# Designing a minibinder for a bacterial YhcG N-terminal domain-containing protein

The target is a bacterial YhcG N-terminal domain-containing protein, and this sequence may represent one domain of it: MNNILSQQPYDTLIATIASTYDQGRLRAVQAVNVQLLETYWQIGQHIVEFEQGGSSKADYGKSLIKQLSTDLTLRFGKGFSRSNLIRIRQFYLLYPKGATLSHFFSWSHVVELLKIDDPLERGFYEQQCTRDRWTVRELRRQKDSALFLRLAASTDKEGILRLLELTLQEAEE

The starting binder is a 75-residue miniprotein: MTLEELKKEAKKMIAEFAQFVKESDEFDSEKAFAALKNFYNFIQEAKNSDNPEVLKLALKLEDALLGFFPEEILR

Predicted structure:
């Protein structure tokens, strides 16, 4: 009846199994990301509330993050560098409870977004990243390209070119 | 790596950037950015050279680039 379809029931089985397996892996990764982001948000909340609950407003100040990094790394291992704890605290401060983040965002996506100081720009990249399903690498590439354009559109593209040309001319002497 | 190889790559990047300066459209900006990143990576390789003339030029070119662009976008 058709020879090209002699393997079609088996090929359909393979495709169905592959789809099921891929969807299961995707859901597991998303569940881990959701839990990790919720955990980091709560840790950030704990840090900020501790800072605010002392008898003076800044009892621990700059040294709290350093002390936490040391103690939490000793207790739990990787994941509690000073820079990561700064980002964890920042995450709580900038993303109120109930803020909607895409289910596929990893902590690495959030860290890249937190590096953007302007909240309108940060929101733009968050929306674009969600819409287009950017990996962390693509999110970083888009941010860096936009920064390059701003720096290149500053007043001195010709100055950059002249400096590079002079540097090379001096080497040729 | 030889000094002439470093000079050749520098001239290539300068030519791409000069085109961007002259034309200023968005395609040329992405091409210029790629050229800067490629050359920055080539400089990092050149900094490992045993040839002191290569190292000296590589450091001067790196200093010039970092005067205008933060390292994190060039990597």
């Amino acid at each position: 009846m058709n020879n090209i379809l002699s393997q079609q029931p088996y090929d359909t089985l393979i495709a169905t199994i592959a789809s099921t397996y891929d969807q299961g892996r995707l859901r597991a990764v998303q569940a881990v990301n959701v839990q990790l982001l919720e955990t980091y948000w709560q840790i950030g909340q704990h840090i900020v509330e501790f800072e605010q609950g002392g008898s003076s407003k800044a009892d621990y100040g700059k040294s709290l993050i350093k002390q936490l990094s040391t103690d939490l790394t000793l207790r739990f291992g990787k994941g509690f560098s000073r820079s990561n704890l700064i980002r964890i605290r920042q995450f709580y401060l900038l993303y109120p409870k109930g803020a909607t983040l895409s289910h596929f965002f990893s902590w690495s996506h959030v860290v890249e977004l937190l590096k953007i100081d302007d909240p309108l720009e940060r929101g733009f990249y968050e929306q674009q990243c969600t819409r287009d399903r950017w990996t962390v690498r693509e999110l970083r590439r888009q941010k860096d390209s936009a920064l390059f354009l701003r720096l290149a559109a500053s007043t001195d593209k010709e100055g950059i070119l002249r400096l590079l040309e002079l540097t090379l001319q001096e080497a040729e002497e | 790596m030889t000094l002439e190889e470093l000079k050749k790559e520098a001239k290539k990047m300068i030519a791409e950037f000069a085109q961007f300066v002259k034309e200023s459209d968005e395609f040329d900006s992405e091409k210029a950015f790629a050229a800067l990143k490629n050359f920055y990576n080539f400089i990092q390789e050149a900094k490992n050279s045993d040839n002191p003339e290569v190292l000296k030029l590589a450091l001067k070119l790196e200093d010039a680039l970092l005067g205008f662009f933060p390292e994190e976008i060039l990597r």

Every structure and binding outcome here is a computer prediction, and none has been measured.

## Around the target's Phe148

Should Ile73Ala be avoided in the starting binder?

Yes, predicted binding drops. Ile73, on the binder's third helix, rests against the target's Asp144, Leu147 and Phe148. With alanine there, the binder cannot be placed reliably on the target. A lone methyl group probably leaves too much of this patch uncovered in the starting pose. The starting design remains the current lead.

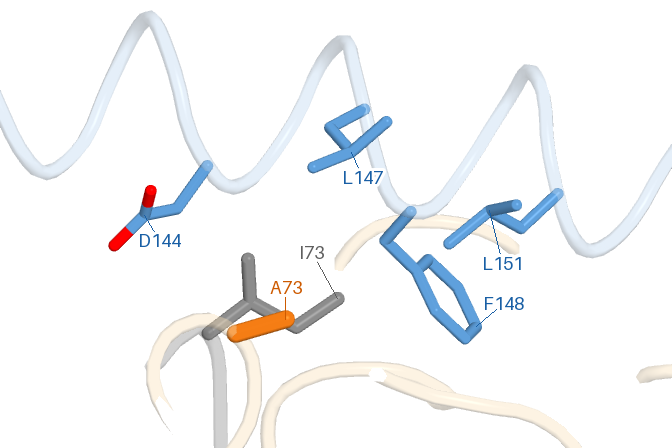
Ile73Ala is overlaid on the earlier pose near the target's Asp144, Leu147 and Phe148, with the old side chain gray, the new one orange and target residues blue. In every panel, a dashed line is a polar contact in that particular model; only those that persist from model to model count as bonds in the text.

What is the verdict on Phe17Asn?

It is predicted to be detrimental. Phe17, on the binder's first helix, lies against the target's Phe148, Ile160 and Leu161, and the variant has no dependable bound position. Asparagine's small, polar amide is likely a poor substitute for an aromatic ring among these oily side chains. Phe17 stays.

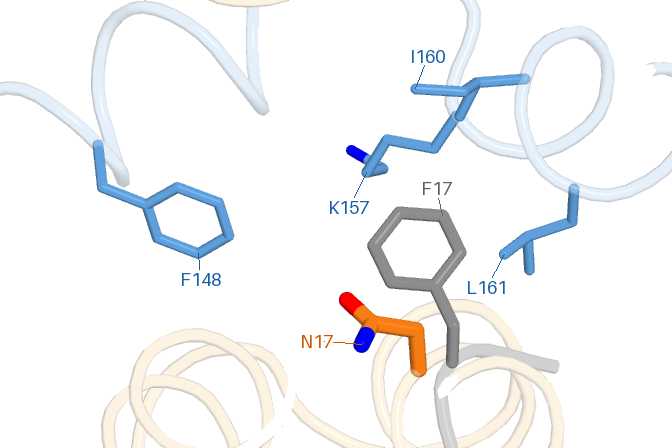
Phe17Asn is shown with the target's Phe148, Lys157, Ile160 and Leu161.

Does combining Glu16Asp, Phe17Ile and Ile73Ala improve on the current lead?

No, it is a predicted step backward, and the docking becomes uncertain. The binder's Glu16 has no lasting contact to lose. Isoleucine keeps position 17 hydrophobic but lacks the ring's reach, while Ala73 already does poorly by itself. The effects cannot be separated, and all three changes are dropped.

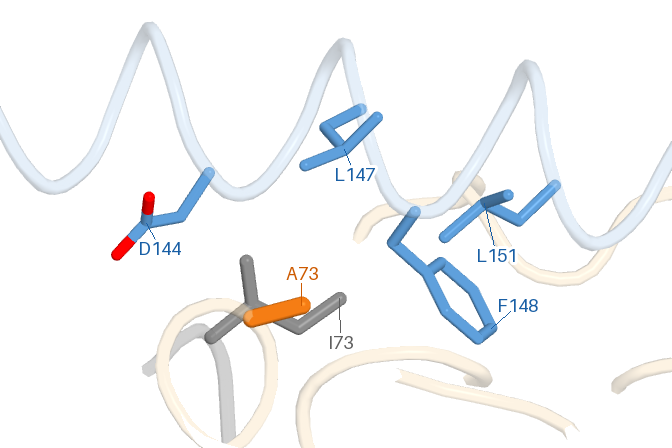
Ile73Ala is overlaid on the earlier pose beside the target's Asp144, Leu147, Phe148 and Leu151.

Is Ser29Pro together with Ile73Ala harmful or helpful?

Harmful, apparently, going by the prediction. Ser29, on the binder's second helix, touches the target's Leu149 in the current lead, but the variant finds no clear seat. Proline removes a backbone hydrogen-bond donor and can disturb a helix, although Ala73 alone could account for the loss. Neither change is kept.

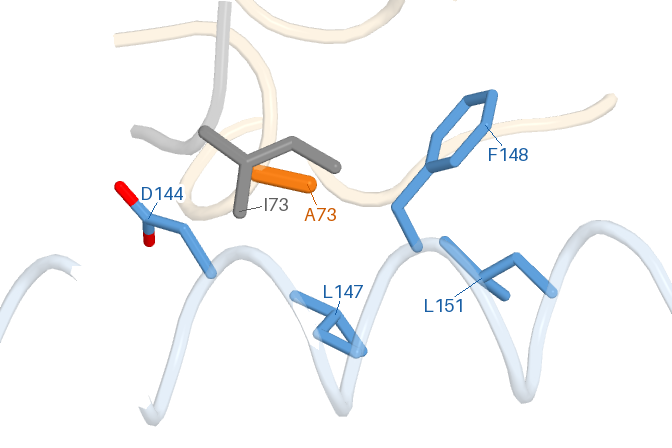
Ile73Ala appears with the target's Asp144, Leu147, Phe148 and Leu151.

Before Lys7Val, Ser29Pro and Ile73Ala go on the order sheet as one variant, do they hurt binding?

Yes, modelled binding suffers. The binder's Lys7 lies along the target's Ala171 and Glu172, and valine gives up both its length and its positive charge beside that acidic residue. As with the other two changes on their own, no trustworthy complex emerges, so valine's own effect is unknown. The current lead stands.

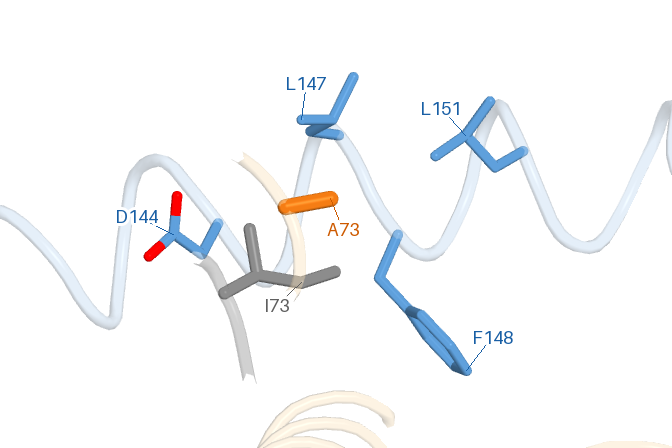
This variant's Ile73Ala is drawn near the target's Asp144, Leu147 and Phe148.

## The binder's first and second helices

Is Ile14Val expected to keep, gain or lose binding?

It is likely to gain binding. Ile14, on the binder's first helix, presses against the target's Leu164, Glu165 and Leu168, whereas the shorter valine only grazes Leu161, Leu164 and Glu165. The binder's Lys7 gains a hydrogen bond to the backbone of target Ala171, and its Ser29 loosens from target Leu149. The smaller side chain may let the helix settle differently, but the contacts do not clearly explain the gain. This variant becomes the current lead.

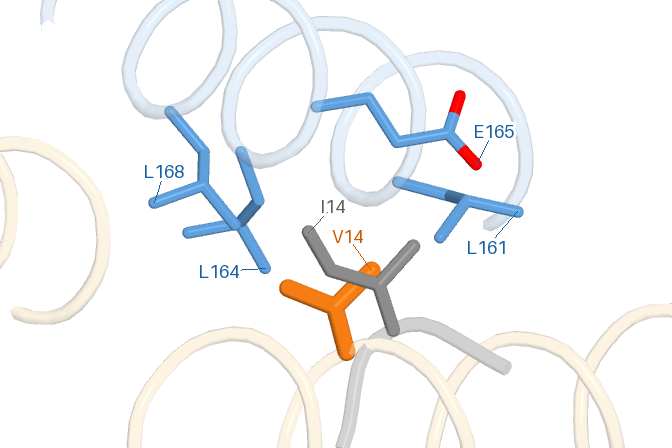
Ile14Val is shown among the target's Leu161, Leu164, Glu165 and Leu168.

Should the combination of Phe17Met, Ser24Thr and Lys37Arg be avoided?

Yes, predicted binding drops sharply, leaving no convincing bound arrangement. In the current lead, Ser24 just brushes the target's Lys157 and Lys37 has no stable contact. Suspicion therefore falls on position 17, where flexible methionine may not replace a flat ring against the target's Phe148, Ile160 and Leu161. This variant does not isolate that effect, and it is set aside.

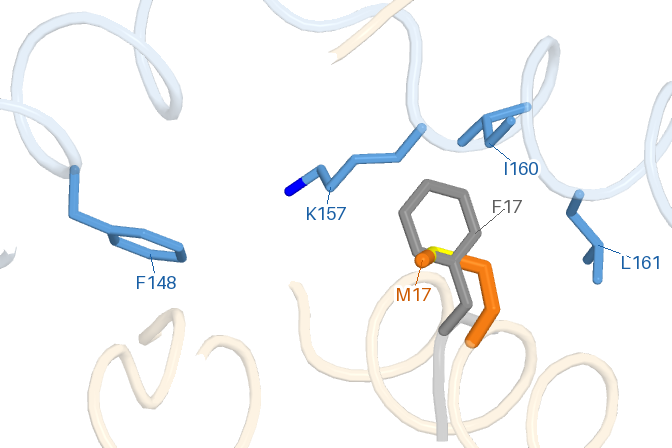
Phe17Met is drawn with the target's Phe148, Lys157, Ile160 and Leu161.

What is the verdict on Ser29Pro with Ile43Val?

The pair is computed to be detrimental, and the binder's placement is unresolved. Both positions are on its second helix, where Ser29 now only skims the target's Phe148 and Leu149 and Ile43 makes no persistent contact. Lost contacts explain little here, so a disturbed helix or weaker internal packing is a possible cause. Both changes are discarded.

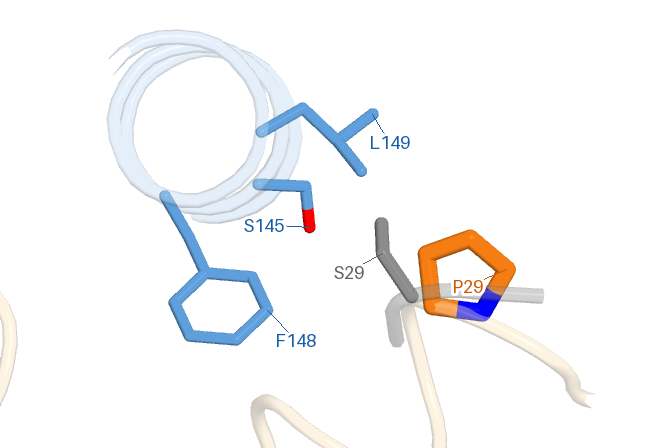
Ser29Pro is shown near the target's Ser145, Phe148 and Leu149.

Would Lys7Ile with Phe17Ile be an improvement on the current lead?

No, the prediction is a step backward, with no well-defined complex. The binder's Lys7 hydrogen-bonds to the backbone of target Ala171 and lies against Glu172, and isoleucine has no polar tip for such surroundings. Position 17 also loses its ring against the target's Phe148, Ile160 and Leu161. Either change could be responsible, and the current lead keeps only Ile14Val.

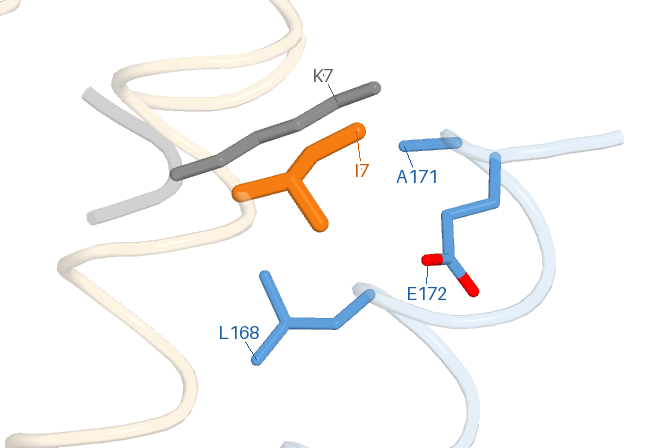
Lys7Ile appears beside the target's Leu168, Ala171 and Glu172.

## The binder's third helix and tail

Are Glu26Gly, Leu65Ile and Pro70Val together harmful or helpful?

Helpful, apparently, and by a large predicted margin. The binder shifts to a new pose. On its third helix, Ile65 nestles against the target's Leu164, which Leu65 only skimmed. Val70 rests on the target's Gln127 and Arg131, whereas Pro70 sat on Leu151. Position 26, in a loop, stays out of steady contact.

The binder's Val14 and Phe17 also gain packing with target Leu164, and its Lys11 with Glu172. In exchange, the binder's Lys7, Met13 and Phe20 lose packing with target Glu172, Leu164 and Ala152, respectively. Closer coverage of Leu164 and a new foothold near Gln127 plausibly explain the gain, though no single change can take the credit. All three enter the current lead.

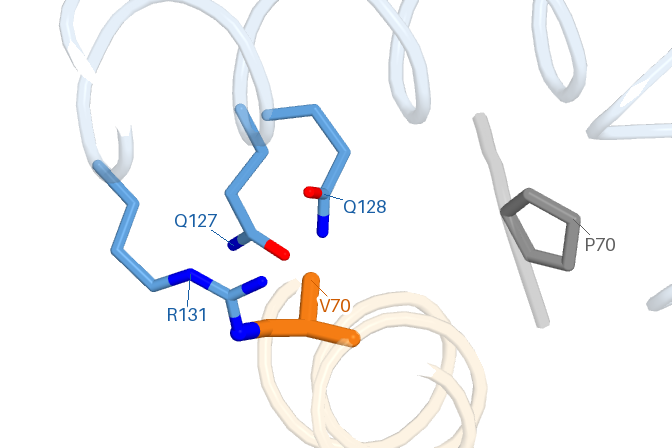
Pro70Val is shown with the target's Gln127, Gln128 and Arg131, with the old binder overlaid on the new pose.

Before Val21Glu with Val70Gln is ordered, does the pair hurt binding?

Yes, binding is predicted to suffer. The binder's Val21, on its first helix, leans on the target's Glu158, and glutamate keeps that contact while bringing two negative charges close together. Gln70 retains the packing on the target's Gln127 and Arg131 and adds a hydrogen bond to Gln127.

Elsewhere, the binder's Val14 trades target Leu164 for Leu161 and Glu165, and its Phe68 picks up Thr155. Its Lys7 loses the hydrogen bond to target Ala171, and its Lys11 stops packing on Glu172. Repulsion and these losses may outweigh the new hydrogen bond. Both valines stay.

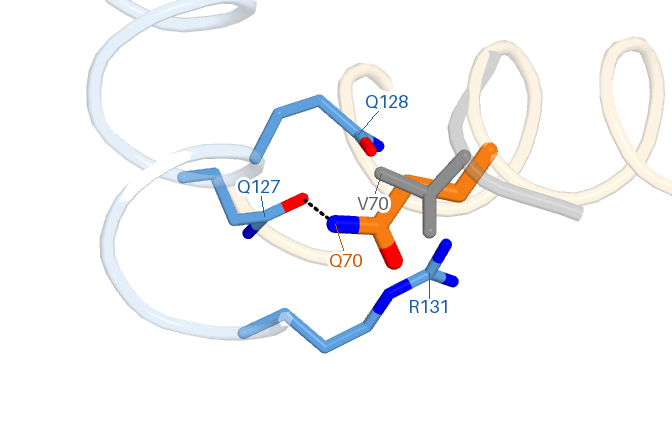
Val70Gln is drawn with the target's Gln127, Gln128 and Arg131.

Is Ile73Ala with Leu74Gly expected to keep, gain or lose binding?

It is likely to gain binding. In the shifted pose, the binder's Ile73 contacts the target's Phe124, Gln128 and Leu151, and alanine still reaches Phe124 and Leu151. Gly74 gives up the leucine's contact with target Arg131. Meanwhile, the binder's Val70 gains packing on target Phe124 and its Glu72 hydrogen-bonds to Ser154, although its Asp50 loses a salt bridge to Lys97.

Trimming the tail may let neighbouring residues move closer. Ile73Ala is unfavorable in the starting design, but here it has different surroundings and an accompanying change. The pair is carried into the current lead.

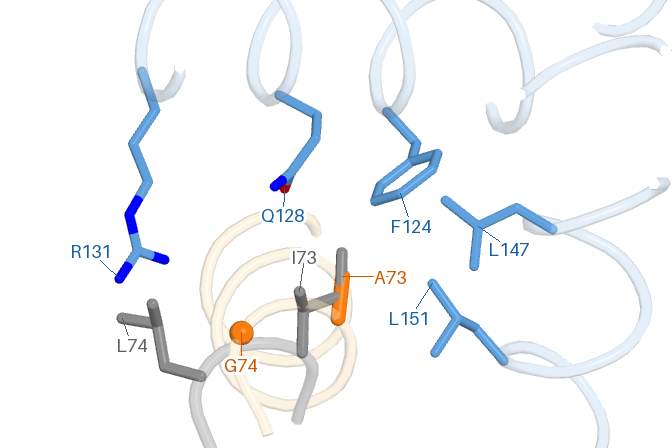
Ile73Ala and Leu74Gly are shown with the target's Phe124, Gln128, Arg131 and Leu151.

## The hydrophobic face and its margins

Should Leu61Gln with Ile65Glu be avoided?

Yes, computed binding falls steeply, and no credible pose remains. On the binder's third helix, Leu61 covers the target's Thr167 and Leu168, while Ile65 covers Leu164. Burying an amide and a charged carboxylate against this largely nonpolar surface probably strips them of water without offering partners in return. The current lead is unchanged.

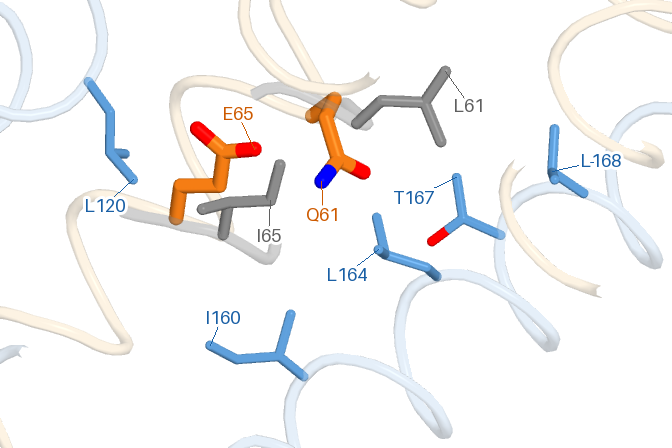
Leu61Gln and Ile65Glu are overlaid on the earlier pose near the target's Leu164, Thr167 and Leu168.

What is the verdict on Leu6Phe with Lys56Ala?

The prediction is roughly neutral. These positions, on the binder's first and third helices, have no sustained contact with the target before or after, which probably explains the tolerance. Other contacts reshuffle: for example, the binder's Lys47 replaces its Asn48 against target Pro96, and its Phe69 gains target Ile160 as its Leu66 loses Phe124. The changes are not adopted.

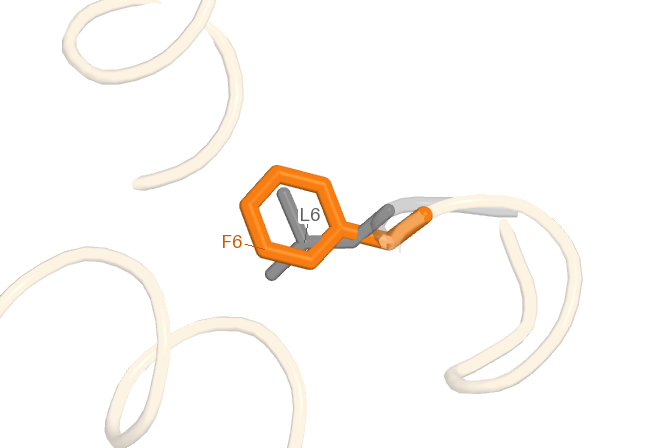
Leu6Phe is shown with no target residue near enough to draw.

Does Phe69Val improve on the current lead?

No, it is a large predicted step backward. Phe69, on the binder's third helix, fills a pocket lined by the target's Leu120, Phe124, Phe148, Leu151, Ala152 and Thr155. Valine reaches only Phe124. The binder's Phe68, Val70 and Glu72 also lose packing with target Leu163, Phe124 and Leu151, respectively. The ring seems to anchor this whole stretch, and valine is likely too small despite being hydrophobic. Phe69 stays.

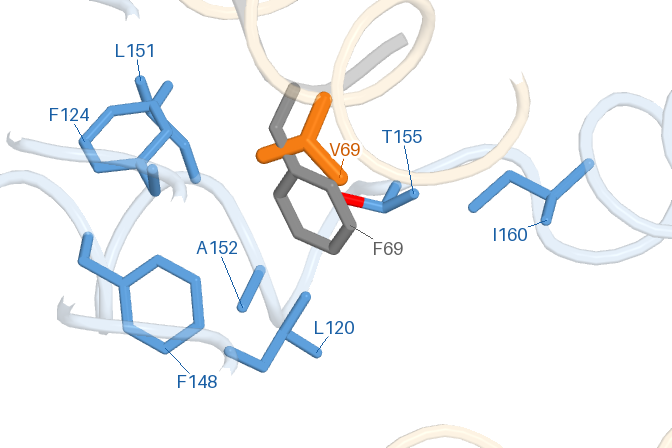
Phe69Val is drawn among the target's Leu120, Phe124, Phe148, Leu151, Ala152 and Thr155.

## The whole interface

The best design carries Ile14Val, Glu26Gly, Leu65Ile, Pro70Val, Ile73Ala and Leu74Gly. It is predicted to bind far better than the starting design, with a confidently modelled interface.

Its sequence is: MTLEELKKEAKKMVAEFAQFVKESDGFDSEKAFAALKNFYNFIQEAKNSDNPEVLKLALKLEDAILGFFVEEAGR

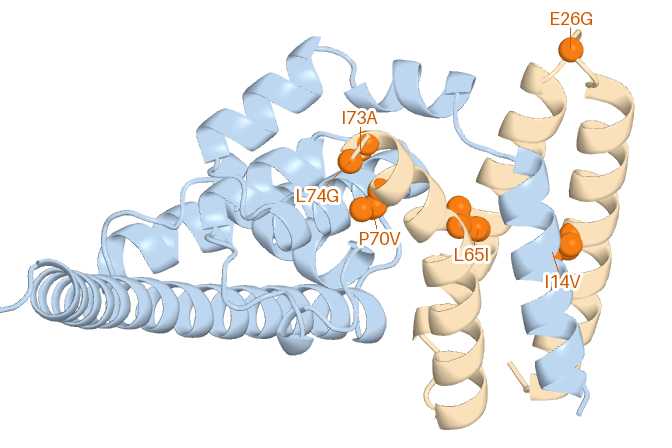
The final complex has the target in pale blue and the binder in pale orange, with side chains that differ from the start as orange spheres.

The predictions favor a broad hydrophobic face with aromatic anchors. The binder's Phe69 fills the pocket around the target's Phe124, Phe148 and Leu151, and its Phe17 covers Ile160, Leu161 and Leu164. Each loses predicted binding when replaced alone. Aliphatic side chains at binder positions 14, 61 and 65 cover the target's Leu164 and Leu168. The binder's Phe33, Leu36, Tyr40 and Phe68 extend this face, though none is varied here.

At the edges, the predictions favor compact residues at binder positions 70, 73 and 74, in combination and in the shifted pose. Polar partners complete the rim: binder Lys7 with the backbone of target Ala171, Lys11 with Glu172, Lys37 with Asp118, and Glu72 with Ser154.

The predictions argue against shrinking either aromatic anchor. With less certainty, because the changes come in groups, they also disfavor polar residues at binder positions 61 and 65, proline at 29, losing Lys7, and an acid at 21 facing the target's Glu158.